Ranking antibody variants against ribosomal protein bS20

The target is small ribosomal subunit protein bS20 from Verrucomicrobiota: MPNIKSAKRRMRSDEVKQTRNRGIKSSLKTAERRLDDAIKDGNKENTSSALKDVNSSYDRAAKHGVIHASKASRKKSRLAARANAAA

The starting binder is an antibody Fv: VH: EVQLVQSGAEVKKPGSSVKVSCKASGGSLFEYAISWVRQAPGQGLEWMGVIILIVRVANYAQKFQGRVTITADESTSTAYMELSSLRSEDTAVYYCARSLSIESYLDYWGQGTLVTVSS VL: NFMLTQPHSVSESPGKTVTISCTRSSGSIDDNHVQWYQQRPGSAPTTVIYEDDERPSGVPDRFSGSIDSSSNSASLTISGLKTEDEADYYCQSYDSSLGVRVFGGGTKLTVL

Backbone model:
Amino acid sequence: MPNIKSAKRRMRSDEVKQTRNRGIKSSLKTAERRLDDAIKDGNKENTSSALKDVNSSYDRAAKHGVIHASKASRKKSRLAARANAAA
Amino acid sequence: EVQLVQSGAEVKKPGSSVKVSCKASGGSLFEYAISWVRQAPGQGLEWMGVIILIVRVANYAQKFQGRVTITADESTSTAYMELSSLRSEDTAVYYCARSLSIESYLDYWGQGTLVTVSS
Amino acid sequence: NFMLTQPHSVSESPGKTVTISCTRSSGSIDDNHVQWYQQRPGSAPTTVIYEDDERPSGVPDRFSGSIDSSSNSASLTISGLKTEDEADYYCQSYDSSLGVRVFGGGTKLTVL
Repeated sequence: MPNIKSAKRRMRSDEVKQTRNRGIKSSLKTAERRLDDAIKDGNKENTSSALKDVNSSYDRAAKHGVIHASKASRKKSRLAARANAAA
Repeated sequence: EVQLVQSGAEVKKPGSSVKVSCKASGGSLFEYAISWVRQAPGQGLEWMGVIILIVRVANYAQKFQGRVTITADESTSTAYMELSSLRSEDTAVYYCARSLSIESYLDYWGQGTLVTVSS
Repeated sequence: NFMLTQPHSVSESPGKTVTISCTRSSGSIDDNHVQWYQQRPGSAPTTVIYEDDERPSGVPDRFSGSIDSSSNSASLTISGLKTEDEADYYCQSYDSSLGVRVFGGGTKLTVL
């Protein structure tokens, strides 16, 4: 999604953190797309590797408070199921 | 004040690989995105890719997909760019640059690392 | 993805004003912010404009940025030109669909 121009006011500390967290969440979606591409290509080794990577990224995001731990767990479970269904 | 200090110049043979480092001093890379941008002699700036250290997600320009790997070591506040299967057209100055997010401006740049690929 | 096109070079006399254009080839210039970087010979780039028209601390107010949606372009305007402004200037935007940064080809500014 294209970025609509942000306000020109100086950002406060909490706005800086929120901007950073949105960027991190966007990068998690990129990692998910790589897993989906590996599944689509039918390459089992690449699928296993991409699943490990995206799971690690979700764990790190939860550890650092970017997303809630329960959301990270649900995402990892769904991604594993998606990868396993394709195996 | 934050500074990005890059490793020294390198001379490489075609077909080899190079790994350039970018170390933050006076601050941490952990909460930022680190981009790599190169500039061939007499040419413009070319964005190669980025890493977001918190989640260790990297993304690359399609031109470099398959040849570039961007990594980081949080304990040393150092990012790395490795470019493989080098050719003469990879001769360039390689810069690292920091941003708050993947879309925000590049606020601090390293001094650049000249990589020369000669046959 | 899109390209950003800049003139190869511009020149003007000290005290005068120049405008460097940056035209987006596809999609809208309004979709993502435009940054401008200055690069002097032998040095790393530095930012002179971010978020279309904002100046970092320390950048003189004679540097200004603007967007023209109708021509699908951004512009860097430098008034009161000084010999120290002689440098290469790059515009840069972001392609959200690919997750990549796009630089313009660069413009060499000569102050005669």

The site is a mostly helical surface where nonpolar I24, L28 and A61 lie among the arginines R20, R34 and R60, and the antibody meets it chiefly through CDR-H2. Binder residues carry H: or L: for the heavy or light chain, target residues have no prefix, and numbering is sequential along each chain. All complexes here are models, and all outcomes are predictions drawn from them rather than measurements. Each mutant is compared with the parent sequence, meaning the best design so far.

In CDR-H1, H:F30 rests against the target's H64, while H:Y32 has no stable contact. What does combining H:F30P and H:Y32N do to predicted affinity? It reduces it, and the mutant cannot be placed reliably on the target. Proline may distort the loop, or the aromatic rings may be missed, but the two edits cannot be judged separately.

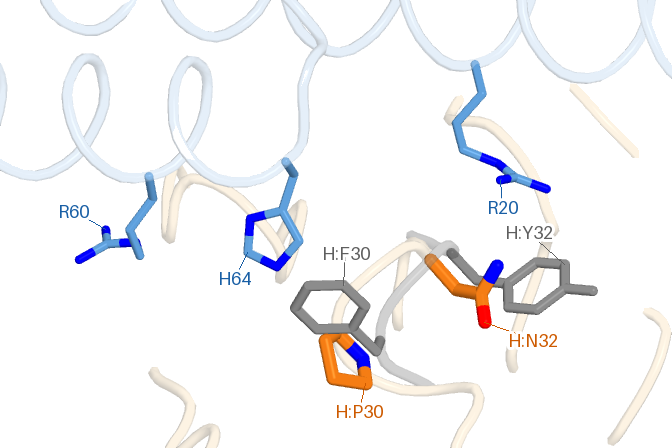
H:F30P and H:Y32N, with old side chains in gray, new ones in orange, and target residues R20, R60 and H64 in blue. In every panel, a dashed line is a polar contact in that particular model; the description keeps to bonds found in a majority of the models.

L:D31, in CDR-L1, makes no lasting contact with the target. In what direction, if any, would L:D31G move binding? Predicted binding stays about where it was, so the parent sequence is unchanged. The pose shifts, but glycine makes no lasting contact either, which suggests that this acidic side chain contributes little.

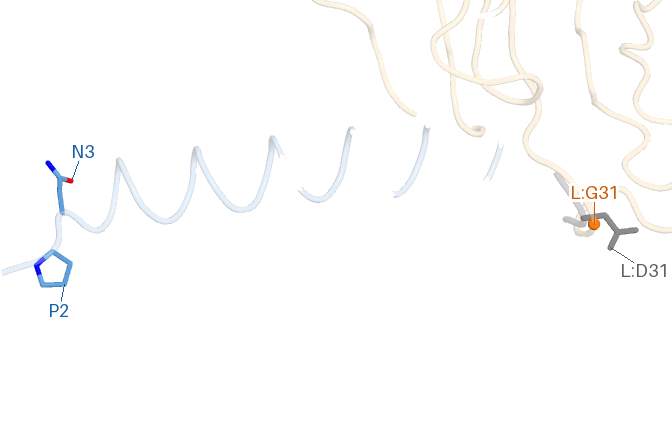
L:D31G with target residues P2 and N3.

H:I54, in CDR-H2, lies against I24 and H64, and its backbone hydrogen-bonds to R60. How does predicted affinity change with H:I54Q? It falls, and no dependable pose emerges. A polar amide is probably a poor replacement for a hydrocarbon next to I24.

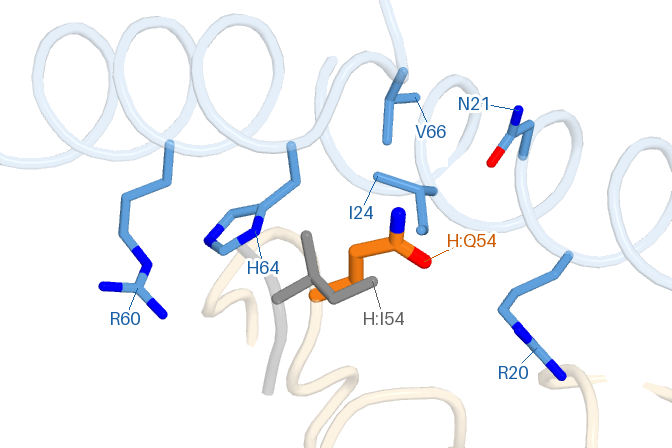
H:I54Q laid onto the parent sequence's pose, with target residues including I24, R60 and H64.

H:E31, in CDR-H1, lies along R20 and forms a salt bridge with it. What does H:E31G do to predicted affinity? It lowers it, and the binder's placement becomes uncertain. Glycine has no side chain to pair with the arginine's positive charge, and it may also loosen the loop.

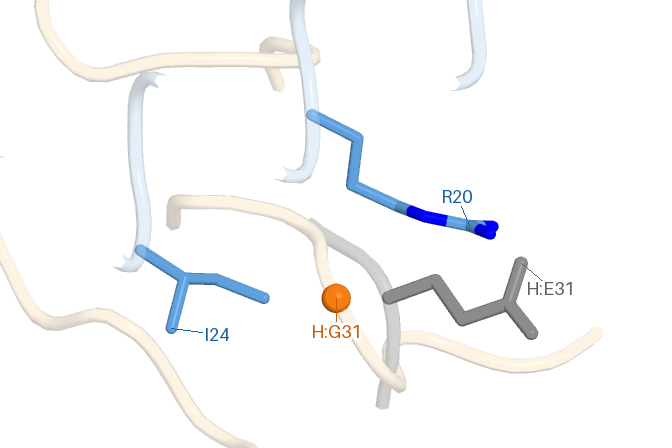
H:E31G with target residues R20 and I24.

With H:I54 still against I24 and H64 and bonded through its backbone to R60, which way, if any, would H:I54L move predicted binding? Upward, and this mutant becomes the parent sequence. Leucine keeps the same contacts, while H:V57 gains T30, H:L100 gains T19, and H:L53 loses its backbone hydrogen bond to R60. Moving the side chain's branch one carbon outward may let the loop settle more comfortably while staying nonpolar.

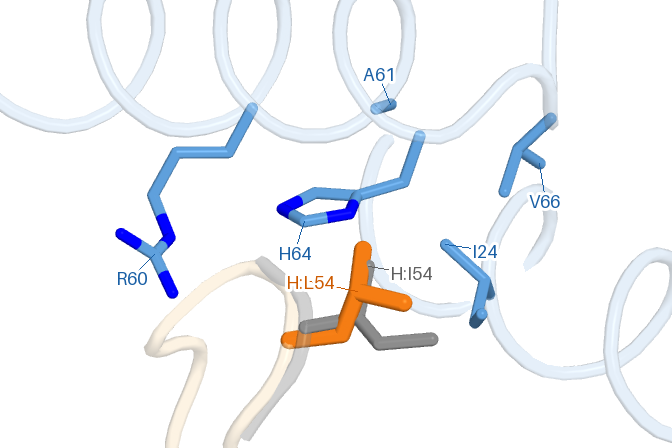
H:I54L with target residues I24, R60, A61, H64 and V66.

In CDR-H2, H:L54 now meets I24, H64 and R60, and H:V57 sits against S27 and T30. What change in predicted affinity results from H:L54Y together with H:V57S? It falls sharply, and the model finds no trustworthy pose. Tyrosine may be too bulky for the leucine's place, and serine gives up nonpolar surface, but either edit or both could be responsible.

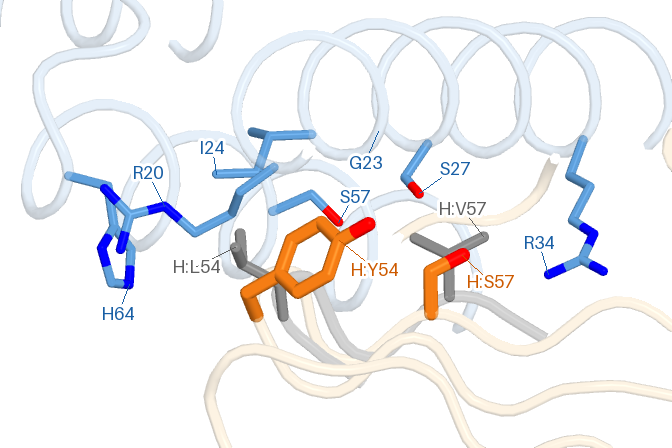
H:L54Y and H:V57S with target residues including I24, S27, R34 and H64.

The ring of H:F30 leans on H64. What does H:F30L do to predicted affinity? It leaves it about the same, and the edit is not kept. Leucine only grazes R60 and H64, so close contact between a ring and the histidine appears to be dispensable.

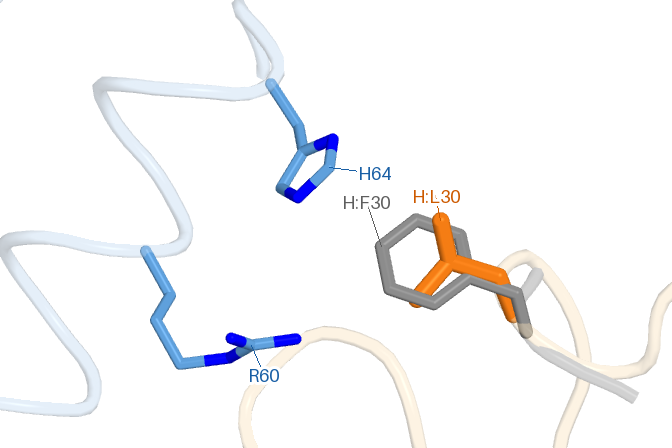
H:F30L with target residues R60 and H64.

H:I102, in CDR-H3, just brushes G23 and S26. In what direction, if any, would H:I102L move predicted binding? In neither to any clear extent, and the parent sequence stands. Leucine makes only a glancing contact with G23. A side chain of the same size presumably covers little more of this helix than isoleucine does.

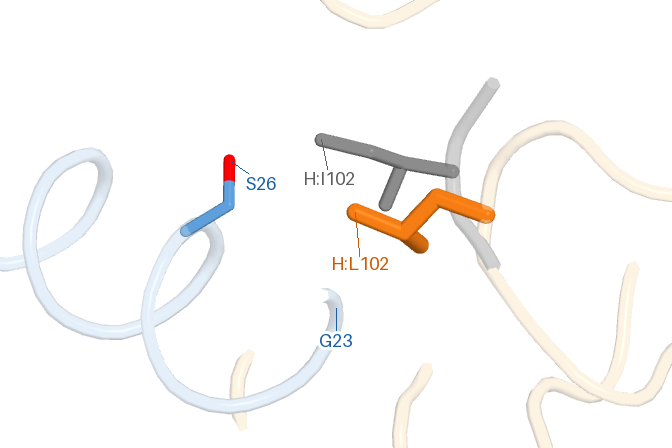
H:I102L with target residues G23 and S26.

H:I52, in CDR-H2, rests on S27. How does predicted affinity respond to H:I52L? It falls. Leucine lies against I24 instead, an exchange of partners that does not by itself explain the loss. Isoleucine's branch near the backbone may help shape the loop here, even though the same substitution is favored at H:54.

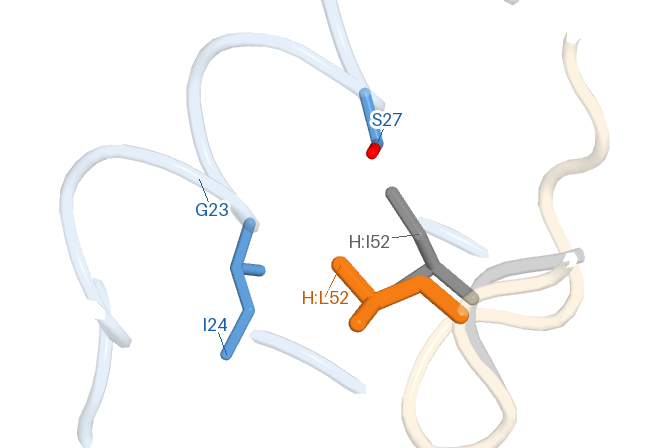
H:I52L with target residues G23, I24 and S27.

H:I102 still has only faint contact with G23 and S26. What does H:I102W do to predicted affinity? It raises it greatly, and this mutant becomes the parent sequence. Tryptophan presses against S27 and T30, while H:V57 gives up T30. The broad indole ring probably reaches and covers a stretch of small side chains that isoleucine and leucine leave largely open.

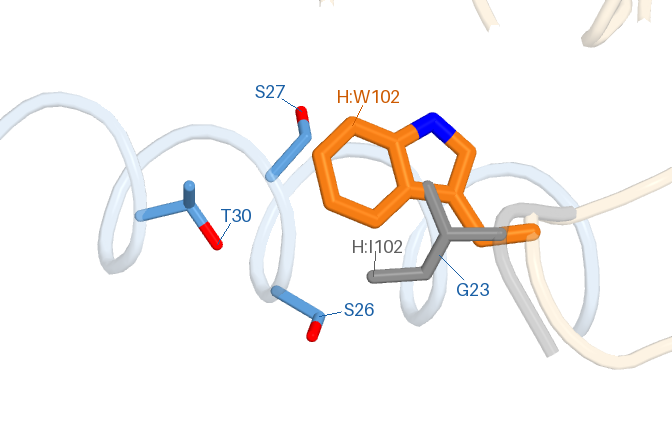
H:I102W with target residues G23, S26, S27 and T30.

H:N59, in CDR-H2, hydrogen-bonds to R34. Which way, if any, would H:N59Y move predicted binding? Steeply downward. Tyrosine lies against S27, T30 and R34 without the hydrogen bond, and the pose shifts. H:W102 loses S27, H:V55 loses L28, and H:I52 loses the contact with I24 that it has in this parent sequence. The new ring seems to compete with the tryptophan for the same patch.

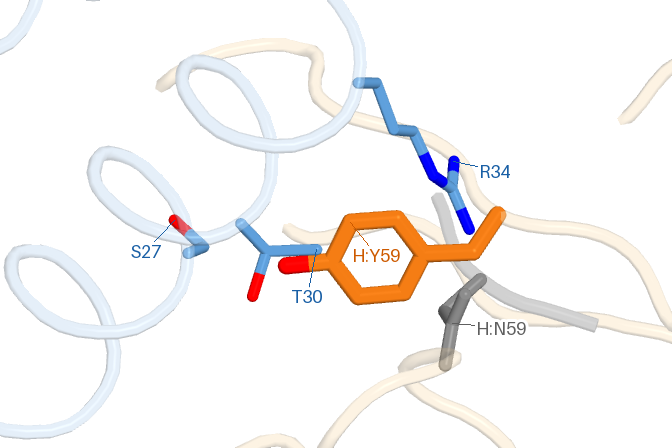
H:N59Y with target residues S27, T30 and R34.

The neighboring H:A58 hydrogen-bonds to R34 through its backbone. What change in predicted affinity follows from H:A58T? It holds roughly steady, and alanine stays. Threonine keeps the bond, and H:V57 picks up a contact with A31. Because the main chain makes the bond, the side chain likely has some freedom.

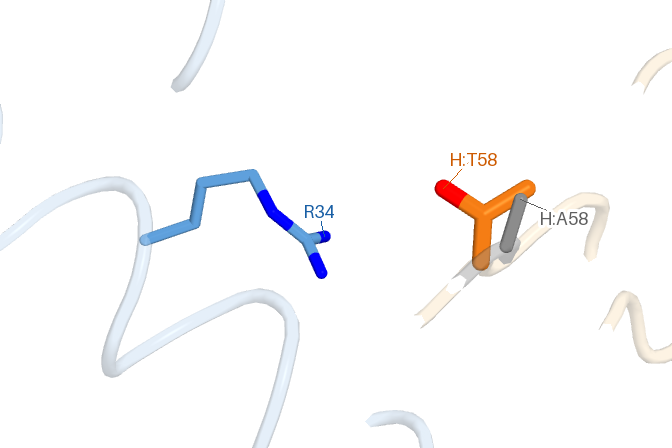
H:A58T with target residue R34.

L:Y50, a framework residue, has no persistent contact with the target. What does L:Y50L do to predicted affinity? It leaves it essentially alone, and the edit is not carried forward. Leucine does not engage the target either, so this position seems to lie outside the working interface.

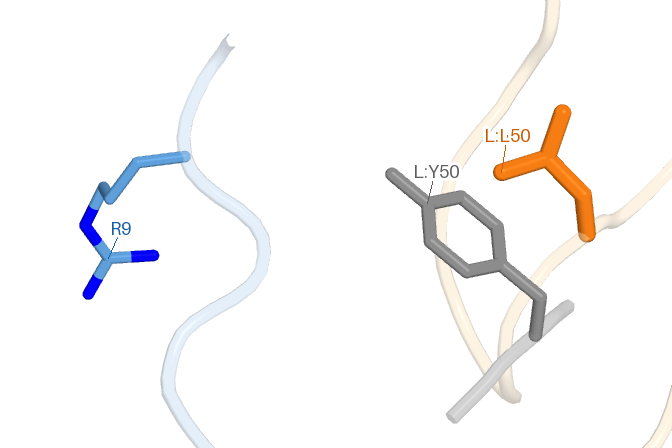
L:Y50L with target residue R9.

H:L53 in CDR-H2 only skims R60, and H:Y105 in CDR-H3 has no regular target contact. In what direction, if any, would H:L53P with H:Y105P move predicted binding? Upward, and both edits enter the parent sequence. H:P53 makes a backbone hydrogen bond to R60, as this position does in the starting design, while H:P105 remains without a stable partner. Proline restricts the backbone and may hold either loop in a useful shape, but neither edit is tested alone.

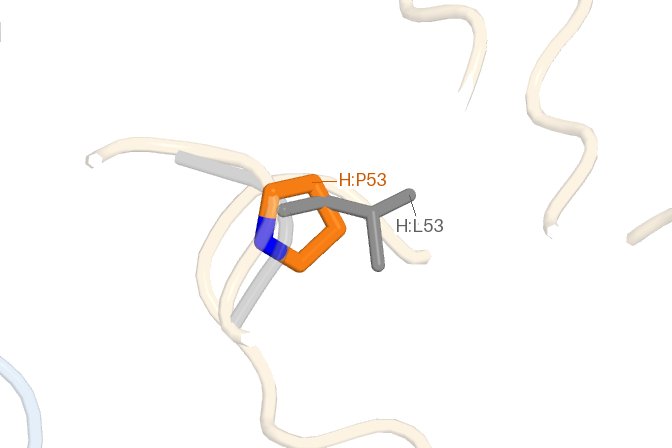
H:L53P, with no target residue close enough to be drawn.

H:L54 sits against I24 and H64 with its backbone bonded to R60, while L:S97 in CDR-L3 lightly touches R33. How does predicted affinity change with H:L54Y and L:S97A together? It drops a long way. Tyrosine keeps the leucine's contacts, and alanine has no steady ones. The pose shifts, however, and although H:W102 gains a hydrogen bond to S26, R20 loses its salt bridge with H:E31, along with the hydrogen bond and packing that H:Y32 supplies in this parent sequence. Both mutants carrying H:L54Y fare badly, which suggests that the ring is too large, though each includes a second edit.

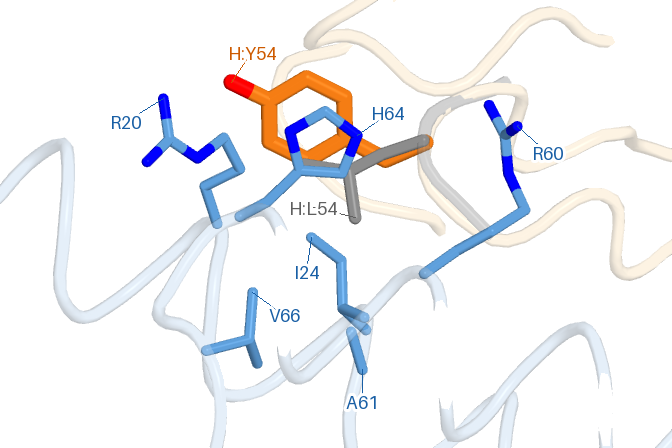
H:L54Y with target residues including R20, I24, R60 and H64.

H:V55, in CDR-H2, nestles among I24, L28, S57 and A61, and its backbone hydrogen-bonds to S57. What does H:V55Q do to predicted affinity? It reduces it severely, leaving no reliable pose. This mostly nonpolar hollow probably cannot accommodate a longer side chain whose amide needs hydrogen-bonding partners.

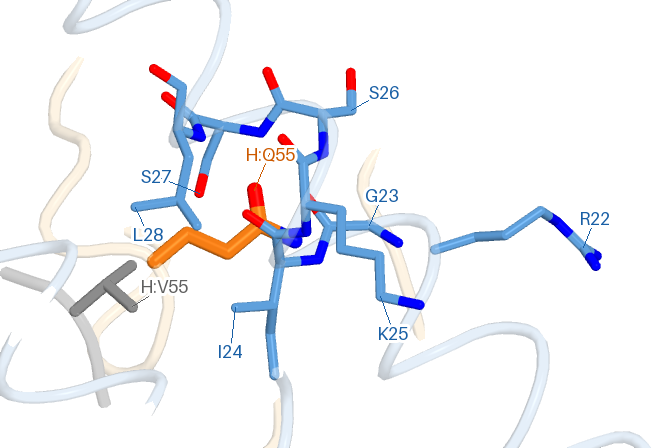
H:V55Q laid onto the parent sequence's pose, with target residues including I24, S27 and L28.

H:E31 packs along R20 and pairs with its charge, while H:R56 in CDR-H2 lies against R60 although both are positive. Which way, if any, would H:E31Y with H:R56G move predicted binding? Far downward. Tyrosine still touches R20 but cannot form the salt bridge, and glycine hardly reaches R60. Losing the acid is a plausible cause, in line with H:E31G, but lost packing or added flexibility at H:56 may contribute. Any relief of charge repulsion appears too small to compensate.

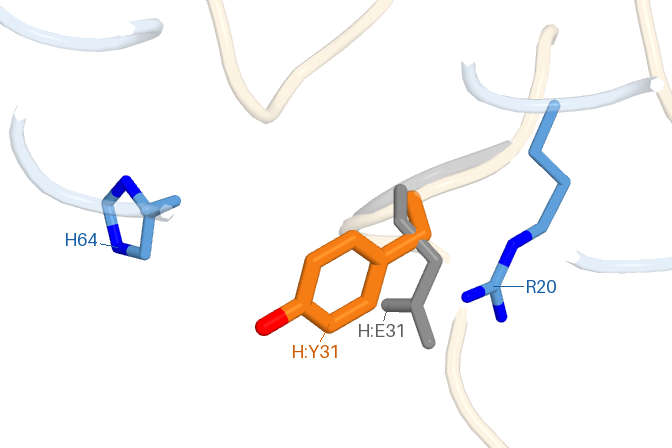
H:E31Y with target residues R20 and H64.

H:Y32, in CDR-H1, now rests against R20 and hydrogen-bonds to it. What change in predicted affinity results from H:Y32Q? It falls. Glutamine scarcely contacts R20, the pose shifts, and H:L100 also loses its hold on that arginine. The tyrosine ring may help position R20 for its other partners in a way that a flexible amide cannot.

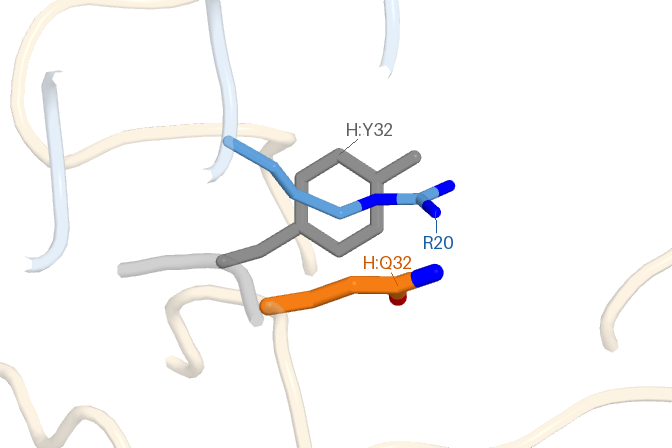
H:Y32Q with target residue R20.

The best design overall carries H:L53P, H:I54L, H:I102W and H:Y105P. It ranks far above the starting design in predicted binding, and its interface is modeled with confidence.

Its sequence is: VH: EVQLVQSGAEVKKPGSSVKVSCKASGGSLFEYAISWVRQAPGQGLEWMGVIIPLVRVANYAQKFQGRVTITADESTSTAYMELSSLRSEDTAVYYCARSLSWESPLDYWGQGTLVTVSS VL: NFMLTQPHSVSESPGKTVTISCTRSSGSIDDNHVQWYQQRPGSAPTTVIYEDDERPSGVPDRFSGSIDSSSNSASLTISGLKTEDEADYYCQSYDSSLGVRVFGGGTKLTVL

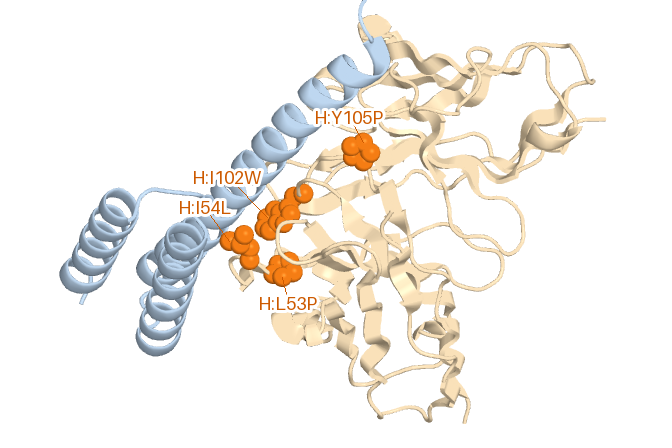
The final complex, with the target in pale blue, the binder in pale orange, and side chains that differ from the start as orange spheres.

What, then, does this target want from a binder? The predictions favor a heavy-chain interface built around nonpolar side chains of the right size. A small valine at H:55 fits among I24, L28, S57 and A61, leucine at H:54 meets I24 and H64, and isoleucine is preferred to leucine at H:52. From CDR-H3, a large aromatic at H:102 covers S27 and T30.

Around that core, the predictions favor giving each arginine its partners. R20 takes an acid at H:31 and tyrosine at H:32, with H:L100 alongside. R34 takes hydrogen bonds from a compact asparagine at H:59 and the backbone of H:58. R60 pairs with H:E74 and the backbone at H:53 and H:54, and the prolines at H:53 and H:105 are supported only as a pair.

The models argue against glutamine at H:54 or H:55, a bulky ring at H:59 and probably at H:54, and removing the side chains that hold R20. The substitutions H:F30L, H:A58T, L:D31G and L:Y50L make little predicted difference.